# Design Notes: A Nanobody Against a TonB C-Terminal Domain Protein

The surface the binder covers is part strand, part helix and part loop. Tyrosines crowd one side, greasy strand residues line the middle, and an arginine adds positive charge. The target is a TonB C-terminal domain-containing protein from Bacteroidota; the binder is a nanobody, a single antibody domain that makes contact mainly through three loops, CDR1 to CDR3.

Structures and outcomes alike are computed here, not measured, so experiments could show different effects on binding.

Target sequence: MSDGEYMDTTSGNNEQCKEVNTYYYSVGGKYPESSSSLLKEAQIFLEKNSKTYSNNGYITFRFRINCDGKMMKKVQVLQTDENYKTNHFDKMFVNELFSFIKILDKWKIAKTKKDEPYSYITFITFKIKNGKVINIIP

Starting binder sequence: QVQLVESGGGLVQAGGSLRLSCAASGSSSLFLVMGWYRQAPGKQRELVAAILLGDVIDYADSVKGRFTLSRDNAKNTVYLQMNSLKPEDTAVYYCNVFNSKEYWGQGTQVTVSS

Predicted complex (target, then binder):
């Protein structure tokens, strides 16, 4: 039983694609923007909302990137306190971060040595302090 | 820099059990991902099990129900309990941890005889 929650993207589904059960860093699949650039973009995105938040901890979105470089439908959300124990943030805050994740569209297409594309698992972790994103990993 | 110390591999008869451990030292005490990959001769390295934040665990379908991953954050150590071992589980098992950079162990051989 997973402690995480799931959120859905749009419906575009390519389940016929070869799946490899691996994380992005084993296949060179890091999102091509630097962590500092993503952080700035996320902070600007979130500033458009005037609501303030106060929680500390981590929010991770975990999802599969398909053979066409697009996010697959199901996205797992893992929420923890600063000690990595399960904890939940305000749902509106999580939804704001999810909206930011959905606009990321430069995911790498992973390929075998025979140039065959496959899907892989990736994740983005937001470090939250006093309701603000202070770091993004990767 | 992070150093990984793997232990617990070896030779076991089919149906038997082994427990792998991997201790991480030399950096921040918190890792976002800790787990194990394996590679059999002539095959690609594959994820066996990984534990993420909130103690969410990914298992390869081939090991679900037989292998159990756990971690001790105070010791920066991850454990893989492997039960009901099959000859198909024979491989070099690699510890893997991630914080902002991935780190890999040297590998430990697990051999399951029929």
């Amino acid at each position: 039983m997973s402690d995480g929650e799931y959120m859905d993207t749009t419906s575009g589904n390519n389940e016929q694609c070869k799946e490899v059960n691996t994380y992005y860093y084993s296949v060179g699949g890091k999102y091509p923007e630097s962590s500092s650039s993503l952080l700035k973009e996320a902070q600007i995105f979130l500033e458009k909302n005037s609501k303030t938040y106060s929680n500390n901890g981590y929010i991770t979105f975990r999802f599969r990137i398909n053979c066409d470089g697009k996010m697959m439908k199901k996205v797992q959300v893992l929420q923890t306190d600063e000690n990595y124990k399960t904890n939940h943030f305000d749902k509106m805050f999580v939804n704001e971060l999810f909206s930011f994740i959905k606009i990321l569209d430069k995911w790498k297409i992973a390929k075998t040595k025979k140039d065959e594309p496959y899907s892989y698992i990736t994740f983005i972790t937001f470090k939250i302090k006093n309701g603000k994103v202070i770091n993004i990993i990767p | 820099q992070v150093q990984l110390v793997e232990s617990g591999g070896g030779l076991v008869q089919a149906g038997g059990s082994l427990r792998l451990s991997c201790a991480a030292s030399g950096s921040s005490s918190l890792f976002l991902v800790m787990g194990w990959y394996r590679q059999a001769p002539g095959k690609q390295r594959e994820l066996v099990a990984a534990i993420l934040l909130g103690d969410v665990i990914d298992y390869a379908d081939s090991v679900k129900g037989r292998f159990t991953l756990s971690r001790d954050n105070a010791k920066n150590t991850v454990y893989l309990q492997m039960n009901s071992l099959k000859p198909e589980d024979t491989a070099v098992y690699y510890c893997n941890v991630f914080n902002s950079k991935e780190y890999w162990g040297q590998g430990t051989q697990v051999t399951v005889s029929s």

Numbering is sequential along each chain, so binder numbers may differ from standard antibody schemes. In the starting model, CDR3 residue Phe98 lies against target Tyr24, Tyr25, Phe123 and Ile137. In CDR2, Asp58 forms a salt bridge with target Arg62, and Leu53 meets target Tyr58 and Tyr84. In CDR1, Leu30 and Leu32 also reach Tyr84. Each candidate below changes the best design so far.

## 1. Alanine 50 to asparagine

Ala50, in CDR2, is a small residue resting against target Tyr23. The alanine 50 to asparagine mutation is predicted to compromise affinity for the target, and the starting design remains the best so far. Asn50 has no reliably modelled position. A likely reason is that a larger, polar side chain suits this spot beside a tyrosine ring poorly.

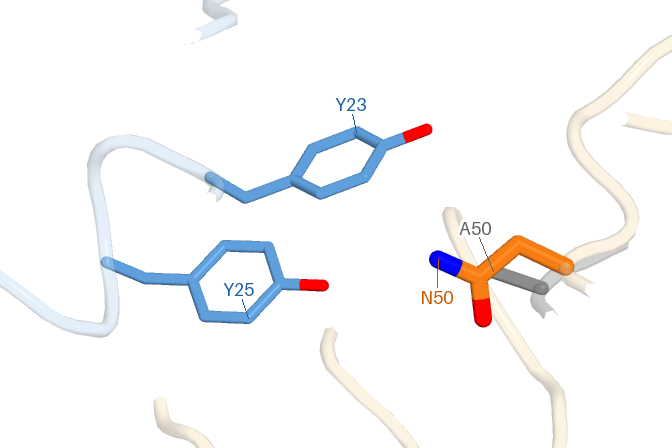
Close-up of alanine 50 to asparagine, with the old side chain in gray, the new one in orange, and target residues Tyr23 and Tyr25 in blue. The close-ups each come from a single predicted structure, whose polar contacts are dashed; the description keeps to bonds found in a majority of the models.

## 2. Phenylalanine 98 to tyrosine, with serine 100 to arginine

Both mutations are in CDR3. Phe98 touches target Tyr24, Tyr25, Phe123 and Ile137, while Ser100 only grazes Ile137. What the pair does to predicted binding is weaken it, so the best design is unchanged. Neither new side chain is placed with confidence. Added polarity and charge near greasy residues may be to blame, but this candidate cannot say which mutation matters.

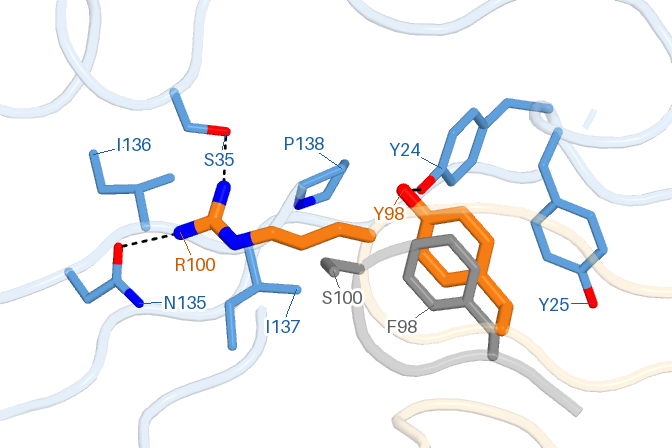
Close-up of phenylalanine 98 to tyrosine and serine 100 to arginine, with target residues Tyr24, Tyr25, Ser35, Asn135, Ile136, Ile137 and Pro138.

## 3. Leucine 30 to isoleucine

Leu30, in CDR1, leans on target Tyr84. The computed entry for leucine 30 to isoleucine lists its effect on binding as null, or close to it, and the mutation is not carried forward. Ile30 keeps the Tyr84 contact. That is plausible for two greasy side chains of the same size.

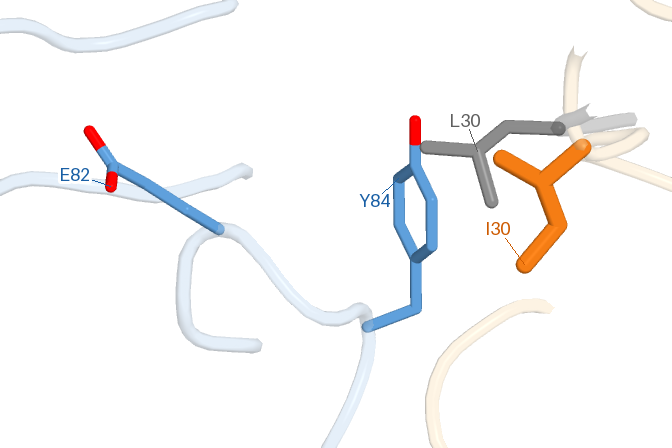
Close-up of leucine 30 to isoleucine, with target residues Glu82 and Tyr84.

## 4. Asparagine 99 to aspartate

Asn99, in CDR3, makes only a marginal contact with target Ile137. The asparagine 99 to aspartate variant is predicted to engage the target about as strongly as the best design so far, which stays in place. Asp99 makes the same marginal contact. With so little touching the target here, the added negative charge probably has little to act on.

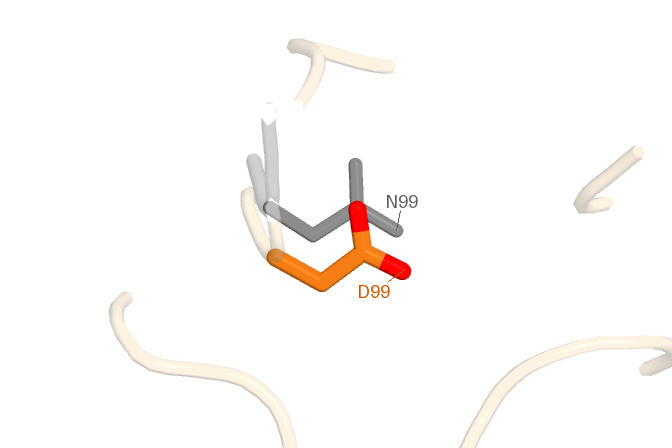
Close-up of asparagine 99 to aspartate, where no target residue is close enough to be drawn.

## 5. Asparagine 99 to tyrosine

The same position is changed again, starting from the same slight contact between Asn99 and target Ile137. The asparagine 99 to tyrosine mutation is predicted to boost affinity for the target, and this candidate becomes the best design so far. Tyr99 now lies firmly against Ile137. The large aromatic ring probably offers this greasy residue much more surface than asparagine could.

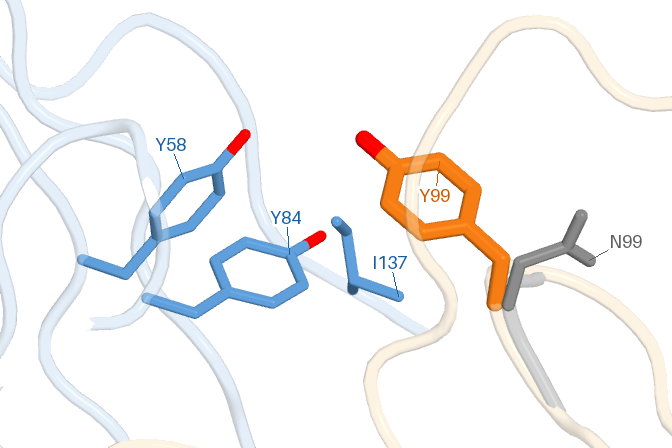
Close-up of asparagine 99 to tyrosine, with target residues Tyr58, Tyr84 and Ile137.

## 6. Aspartate 58 to glutamate

In the current best design, Asp58 of CDR2 hydrogen-bonds to target Ser2 and Tyr23 and forms a salt bridge with target Arg62. What aspartate 58 to glutamate does to predicted binding is weaken it, and Asp58 is kept. Glu58 holds the salt bridge and touches Ser2, but both hydrogen bonds are gone, as is the contact between binder Leu53 and target Tyr58. The charge is the same, so the longer side chain may simply fit less well.

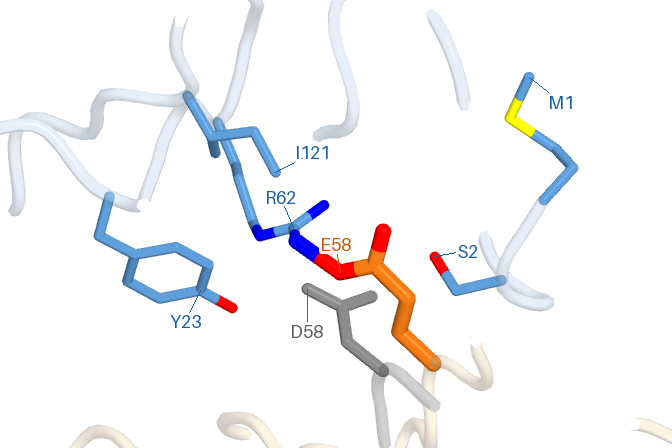
Close-up of aspartate 58 to glutamate, with target residues Met1, Ser2, Tyr23, Arg62 and Ile121.

## 7. Aspartate 58 to methionine

Asp58 is changed once more, with the same hydrogen bonds to target Ser2 and Tyr23 and the same salt bridge to Arg62 at stake. The computed entry for aspartate 58 to methionine lists its effect on binding as strongly unfavorable, and the best design so far stands. Met58 has no dependable modelled position. Methionine is uncharged, so it cannot pair with Arg62, which probably accounts for much of the loss.

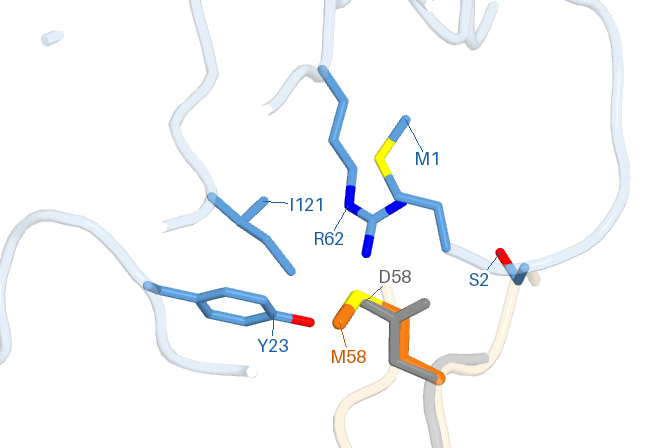
Close-up of aspartate 58 to methionine, with the variant laid onto the earlier design's pose and target residues Met1, Ser2, Tyr23, Arg62 and Ile121.

## 8. Phenylalanine 98 to tyrosine

This mutation now appears without a partner. In the current best design, Phe98 touches target Tyr24, Tyr25 and Ile137. The phenylalanine 98 to tyrosine variant is predicted to engage the target far less strongly than the best design so far, so Phe98 stays. Tyr98 gains a hydrogen bond to Tyr24 and touches Phe123, Ile137 and Pro138, but loses Tyr25. The added hydroxyl is probably unwelcome in such greasy surroundings, even with a hydrogen bond in return.

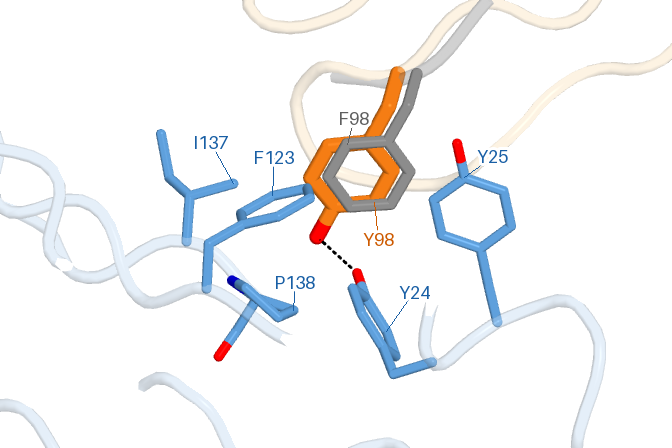
Close-up of phenylalanine 98 to tyrosine, with target residues Tyr24, Tyr25, Phe123, Ile137 and Pro138.

## 9. Phenylalanine 98 to leucine

Phe98 again starts against target Tyr24, Tyr25 and Ile137. The phenylalanine 98 to leucine mutation is predicted to boost affinity for the target, and Leu98 joins Tyr99 in the new best design. Leu98 keeps both tyrosines, gains Phe123 and gives up Ile137, while binder Leu30 picks up target Asn83. Leucine is smaller but still greasy, which may be why it is accepted; the contacts do not fully explain a gain.

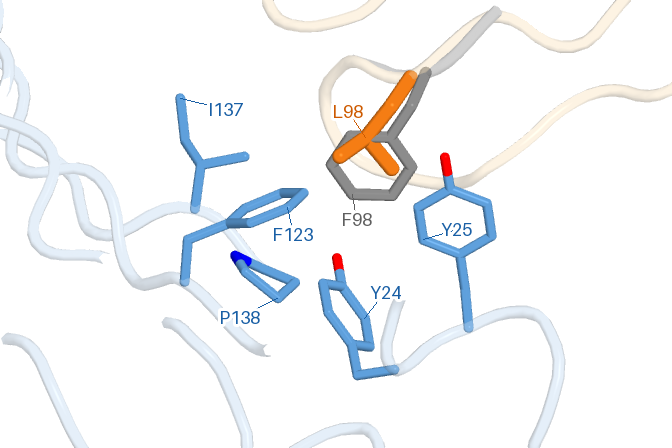
Close-up of phenylalanine 98 to leucine, with target residues Tyr24, Tyr25, Phe123, Ile137 and Pro138.

## 10. Leucine 30 to glycine

Leu30 now touches target Asn83 and Tyr84, and its backbone hydrogen-bonds to Tyr84. What leucine 30 to glycine does to predicted binding is leave it about as it was, and the best design does not change. Gly30 merely brushes Tyr84. Elsewhere, Asp58 loses its hydrogen bond to Ser2, and Tyr99 its contact with Ile137. So many losses would suggest a weaker binder, and the contacts do not explain why none is predicted.

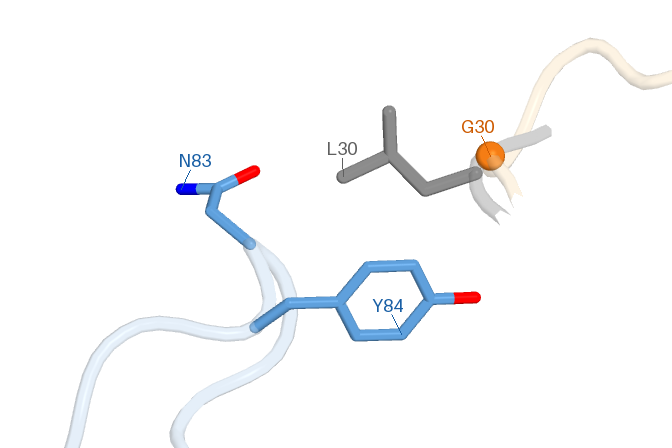
Close-up of leucine 30 to glycine, with target residues Asn83 and Tyr84.

## 11. Tyrosine 99 to proline

Tyr99, carried forward earlier, lies against target Ile137. The computed entry for tyrosine 99 to proline lists its effect on binding as strongly unfavorable, so Tyr99 is retained. Pro99 scarcely meets Ile137. In CDR1, Leu30 loses Asn83 and its backbone hydrogen bond to Tyr84, and Leu32 also loses Tyr84. The missing aromatic ring is a likely part of the cause.

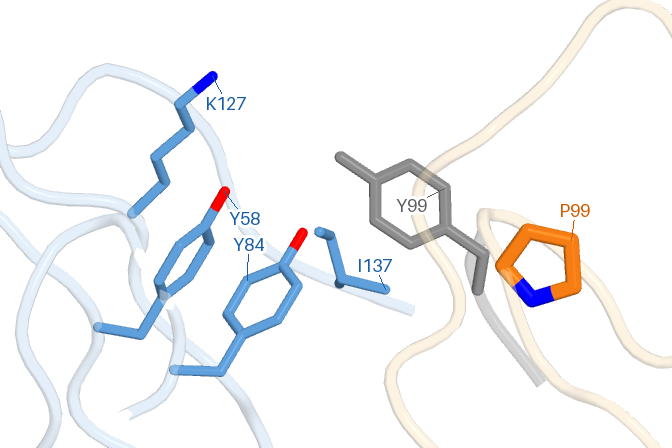
Close-up of tyrosine 99 to proline, with target residues Tyr58, Tyr84, Lys127 and Ile137.

## 12. Glycine 54 to leucine, with leucine 98 to tryptophan

Gly54, in CDR2, shares a backbone hydrogen bond with target Tyr84. Leu98 touches target Tyr24, Tyr25 and Phe123. The double variant is predicted to engage the target far less strongly than the best design so far, and neither mutation is kept. Neither new side chain has a trustworthy position. Both are larger than what they replace, so crowding is possible, but the two effects cannot be separated.

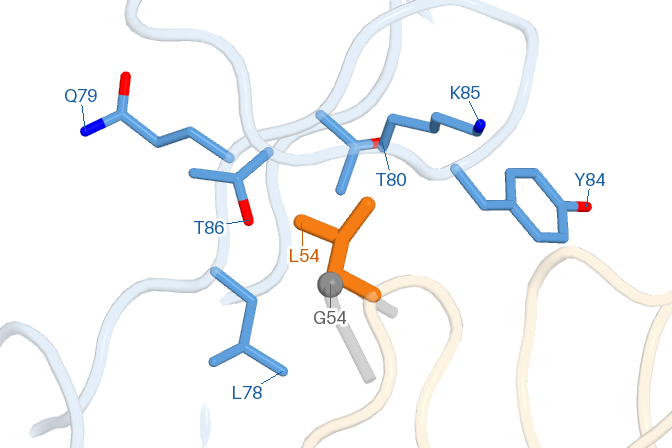
Close-up of glycine 54 to leucine, with the variant laid onto the earlier design's pose and target residues Leu78, Gln79, Thr80, Tyr84, Lys85 and Thr86.

## 13. Leucine 30 to isoleucine

This mutation returns in a changed design, where Leu30 touches target Asn83 and Tyr84 and its backbone hydrogen-bonds to Tyr84. This time leucine 30 to isoleucine is predicted to compromise affinity for the target, and Leu30 is kept. Ile30 retains only its contact with Tyr84; Leu32 loses that tyrosine too, and Gly54 its backbone hydrogen bond to it. Yet glycine at position 30 also lost contacts without a predicted penalty, so the cause remains unclear.

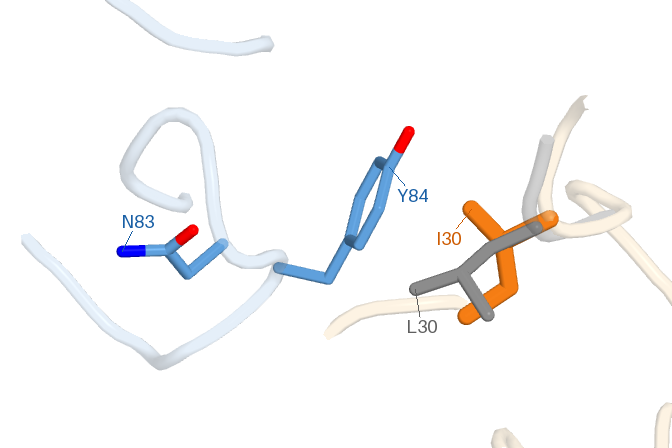
Close-up of leucine 30 to isoleucine in the later design, with target residues Asn83 and Tyr84.

## 14. Glycine 54 to valine, with leucine 98 to phenylalanine

Gly54 shares its backbone hydrogen bond with target Tyr84, and Leu98 touches target Tyr24, Tyr25 and Phe123. What this pair does to predicted binding is strengthen it, and both mutations enter the new best design. Val54 trades the hydrogen bond for side-chain contact with Tyr84. Phe98 keeps its predecessor's contacts and adds Ile137. Extra greasy surface may help, but the credit belongs to the pair, not to either mutation alone.

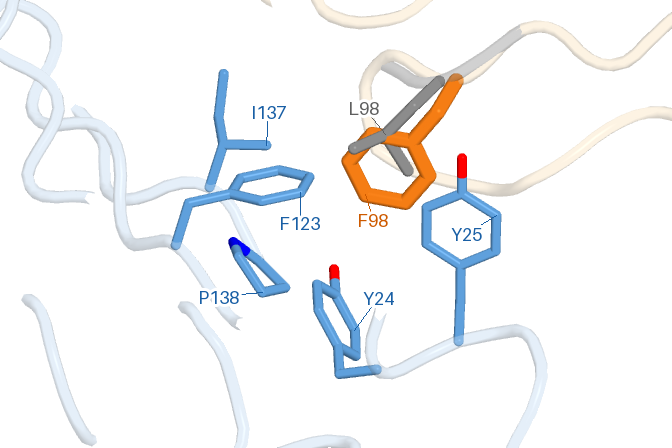
Close-up of leucine 98 to phenylalanine, with target residues Tyr24, Tyr25, Phe123, Ile137 and Pro138.

## 15. Phenylalanine 31 to tryptophan, with asparagine 96 to glutamate

Phe31, in CDR1, just grazes target Tyr84. Asn96, in CDR3, both touches and hydrogen-bonds to target Tyr25. The computed entry for the pair lists its effect on binding as unfavorable, and the best design so far holds. Trp31 and Glu96 keep the contacts of the residues they replace. Nearby, binder Trp104 loses Tyr25, and Tyr37 swaps a hydrogen bond to the backbone of Tyr23 for one to Ser26. The contacts do not show which mutation is responsible.

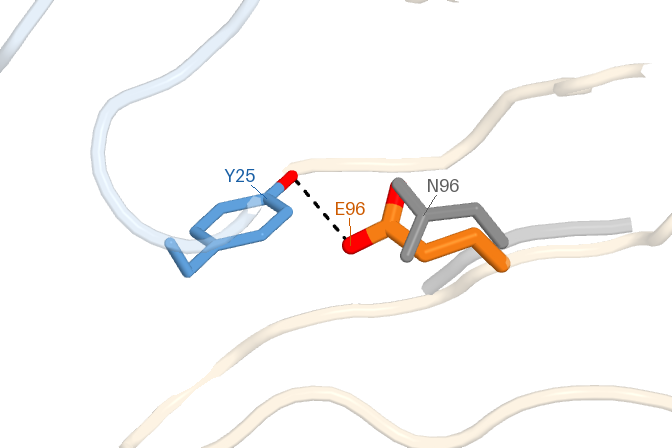
Close-up of asparagine 96 to glutamate, with target residue Tyr25.

## 16. Phenylalanine 98 to tyrosine

Phe98, now beside Val54 and Tyr99 in the design, touches target Tyr24, Tyr25, Phe123 and Ile137. The phenylalanine 98 to tyrosine variant is predicted to engage the target far less strongly than the best design so far, and Phe98 is kept. Tyr98 abandons all four residues for Leu78, Thr80 and a hydrogen bond to Thr86. Again, the polar hydroxyl probably fits poorly where phenylalanine sat.

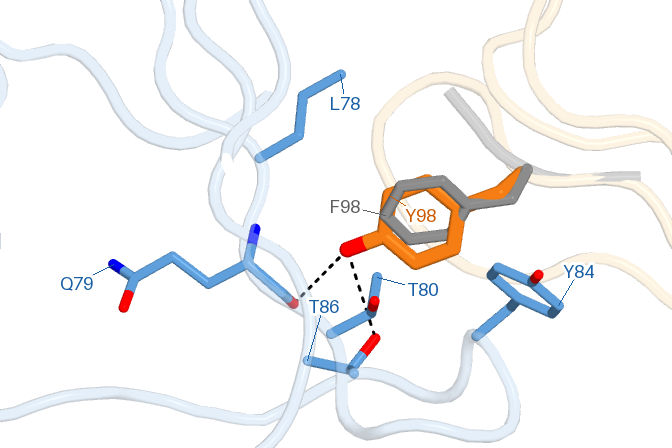
Close-up of phenylalanine 98 to tyrosine, with the old binder laid onto the new pose and target residues Leu78, Gln79, Thr80, Tyr84 and Thr86.

## 17. Leucine 53 to isoleucine, with valine 56 to histidine

Both residues are in CDR2. Leu53 touches target Leu78 and Tyr84; Val56 touches target Arg62, Gln76 and Leu78. The paired mutations are predicted to compromise affinity for the target, and neither is carried forward. Ile53 loses Leu78. His56 gains hydrogen bonds to Arg62 and Gln76 while still touching Arg62 and Leu78. The lost greasy contact may outweigh the new polar ones, though the pair hides each mutation's share.

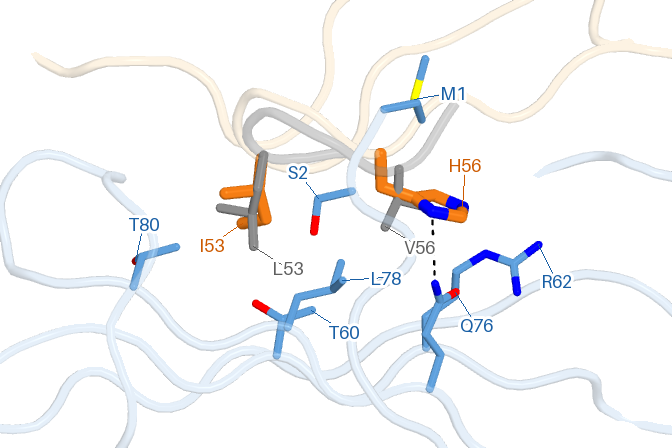
Close-up of leucine 53 to isoleucine and valine 56 to histidine, with target residues Met1, Ser2, Thr60, Arg62, Gln76, Leu78 and Thr80.

## 18. Leucine 53 to arginine

Leu53 again starts against target Leu78 and Tyr84. What leucine 53 to arginine does to predicted binding is weaken it severely, and Leu53 stays. Arg53 cannot be placed with confidence. A long, positively charged side chain is probably a poor replacement for a greasy one beside Leu78.

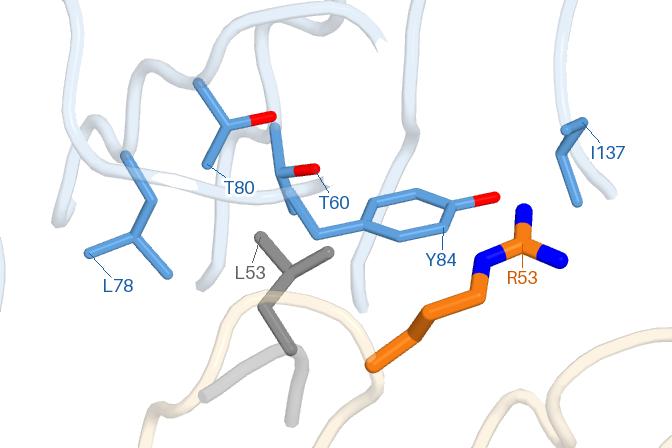
Close-up of leucine 53 to arginine, with target residues Thr60, Leu78, Thr80, Tyr84 and Ile137.

## The best design

The best design overall is the candidate from entry 14. It differs from the start at two positions, with valine at 54 and tyrosine at 99; position 98 is phenylalanine once more. It is predicted to bind far more strongly than the starting design.

Final binder sequence: QVQLVESGGGLVQAGGSLRLSCAASGSSSLFLVMGWYRQAPGKQRELVAAILLVDVIDYADSVKGRFTLSRDNAKNTVYLQMNSLKPEDTAVYYCNVFYSKEYWGQGTQVTVSS

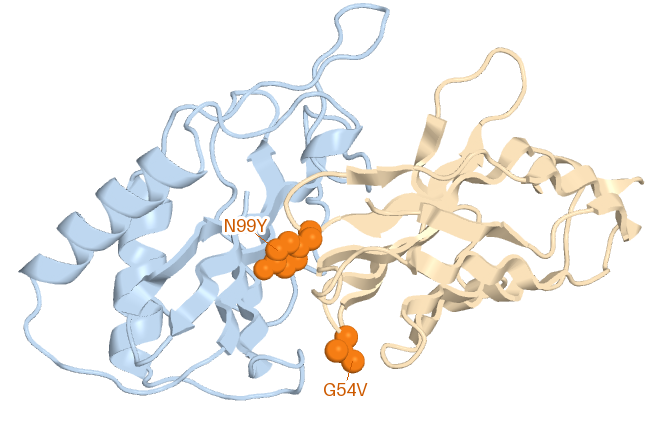
The whole final complex, with the target in pale blue, the binder in pale orange, and the side chains that differ from the start as orange spheres.

## What this target wants from a binder

The predictions favor a greasy CDR3 tip. Position 98 needs a hydrophobic side chain against target Tyr24, Tyr25 and Phe123. Phenylalanine and leucine each appear in an improved design, but tyrosine is predicted to be far worse both times it is tried alone. Position 99 favors tyrosine, which reaches target Ile137 and, in the final model, hydrogen-bonds to Tyr58. Asparagine and aspartate there look equivalent to each other, and proline is a poor replacement for tyrosine.

In CDR2, position 58 favors aspartate, whose negative charge pairs with target Arg62. Glutamate keeps that charge but is predicted to be weaker, and uncharged methionine is far worse. Position 50 favors small alanine over asparagine beside target Tyr23. Position 53 favors leucine, and arginine should be avoided. Isoleucine at 53 and histidine at 56 were tried only together, so the case against either is tentative. Valine at 54 is promising, but its benefit was never separated from that of Phe98.

Position 30 gives a mixed answer: isoleucine is neutral in one design and worse in another, while glycine is neutral. Asn96 contacts target Tyr25, but its replacement by glutamate was tested only alongside a change at position 31. Leu32, Val33 and Tyr37 also touch the target, but no candidate changes them, so their importance remains open.

Overall, the predictions favor greasy side chains over target Phe123, Ile137 and Leu78, and a short acidic one facing Arg62. They advise against adding a hydroxyl at position 98 or a positive charge at position 53. New hydrogen bonds alone are no guarantee: Tyr98 gains one each time it is tried alone, and is still predicted to bind far less well.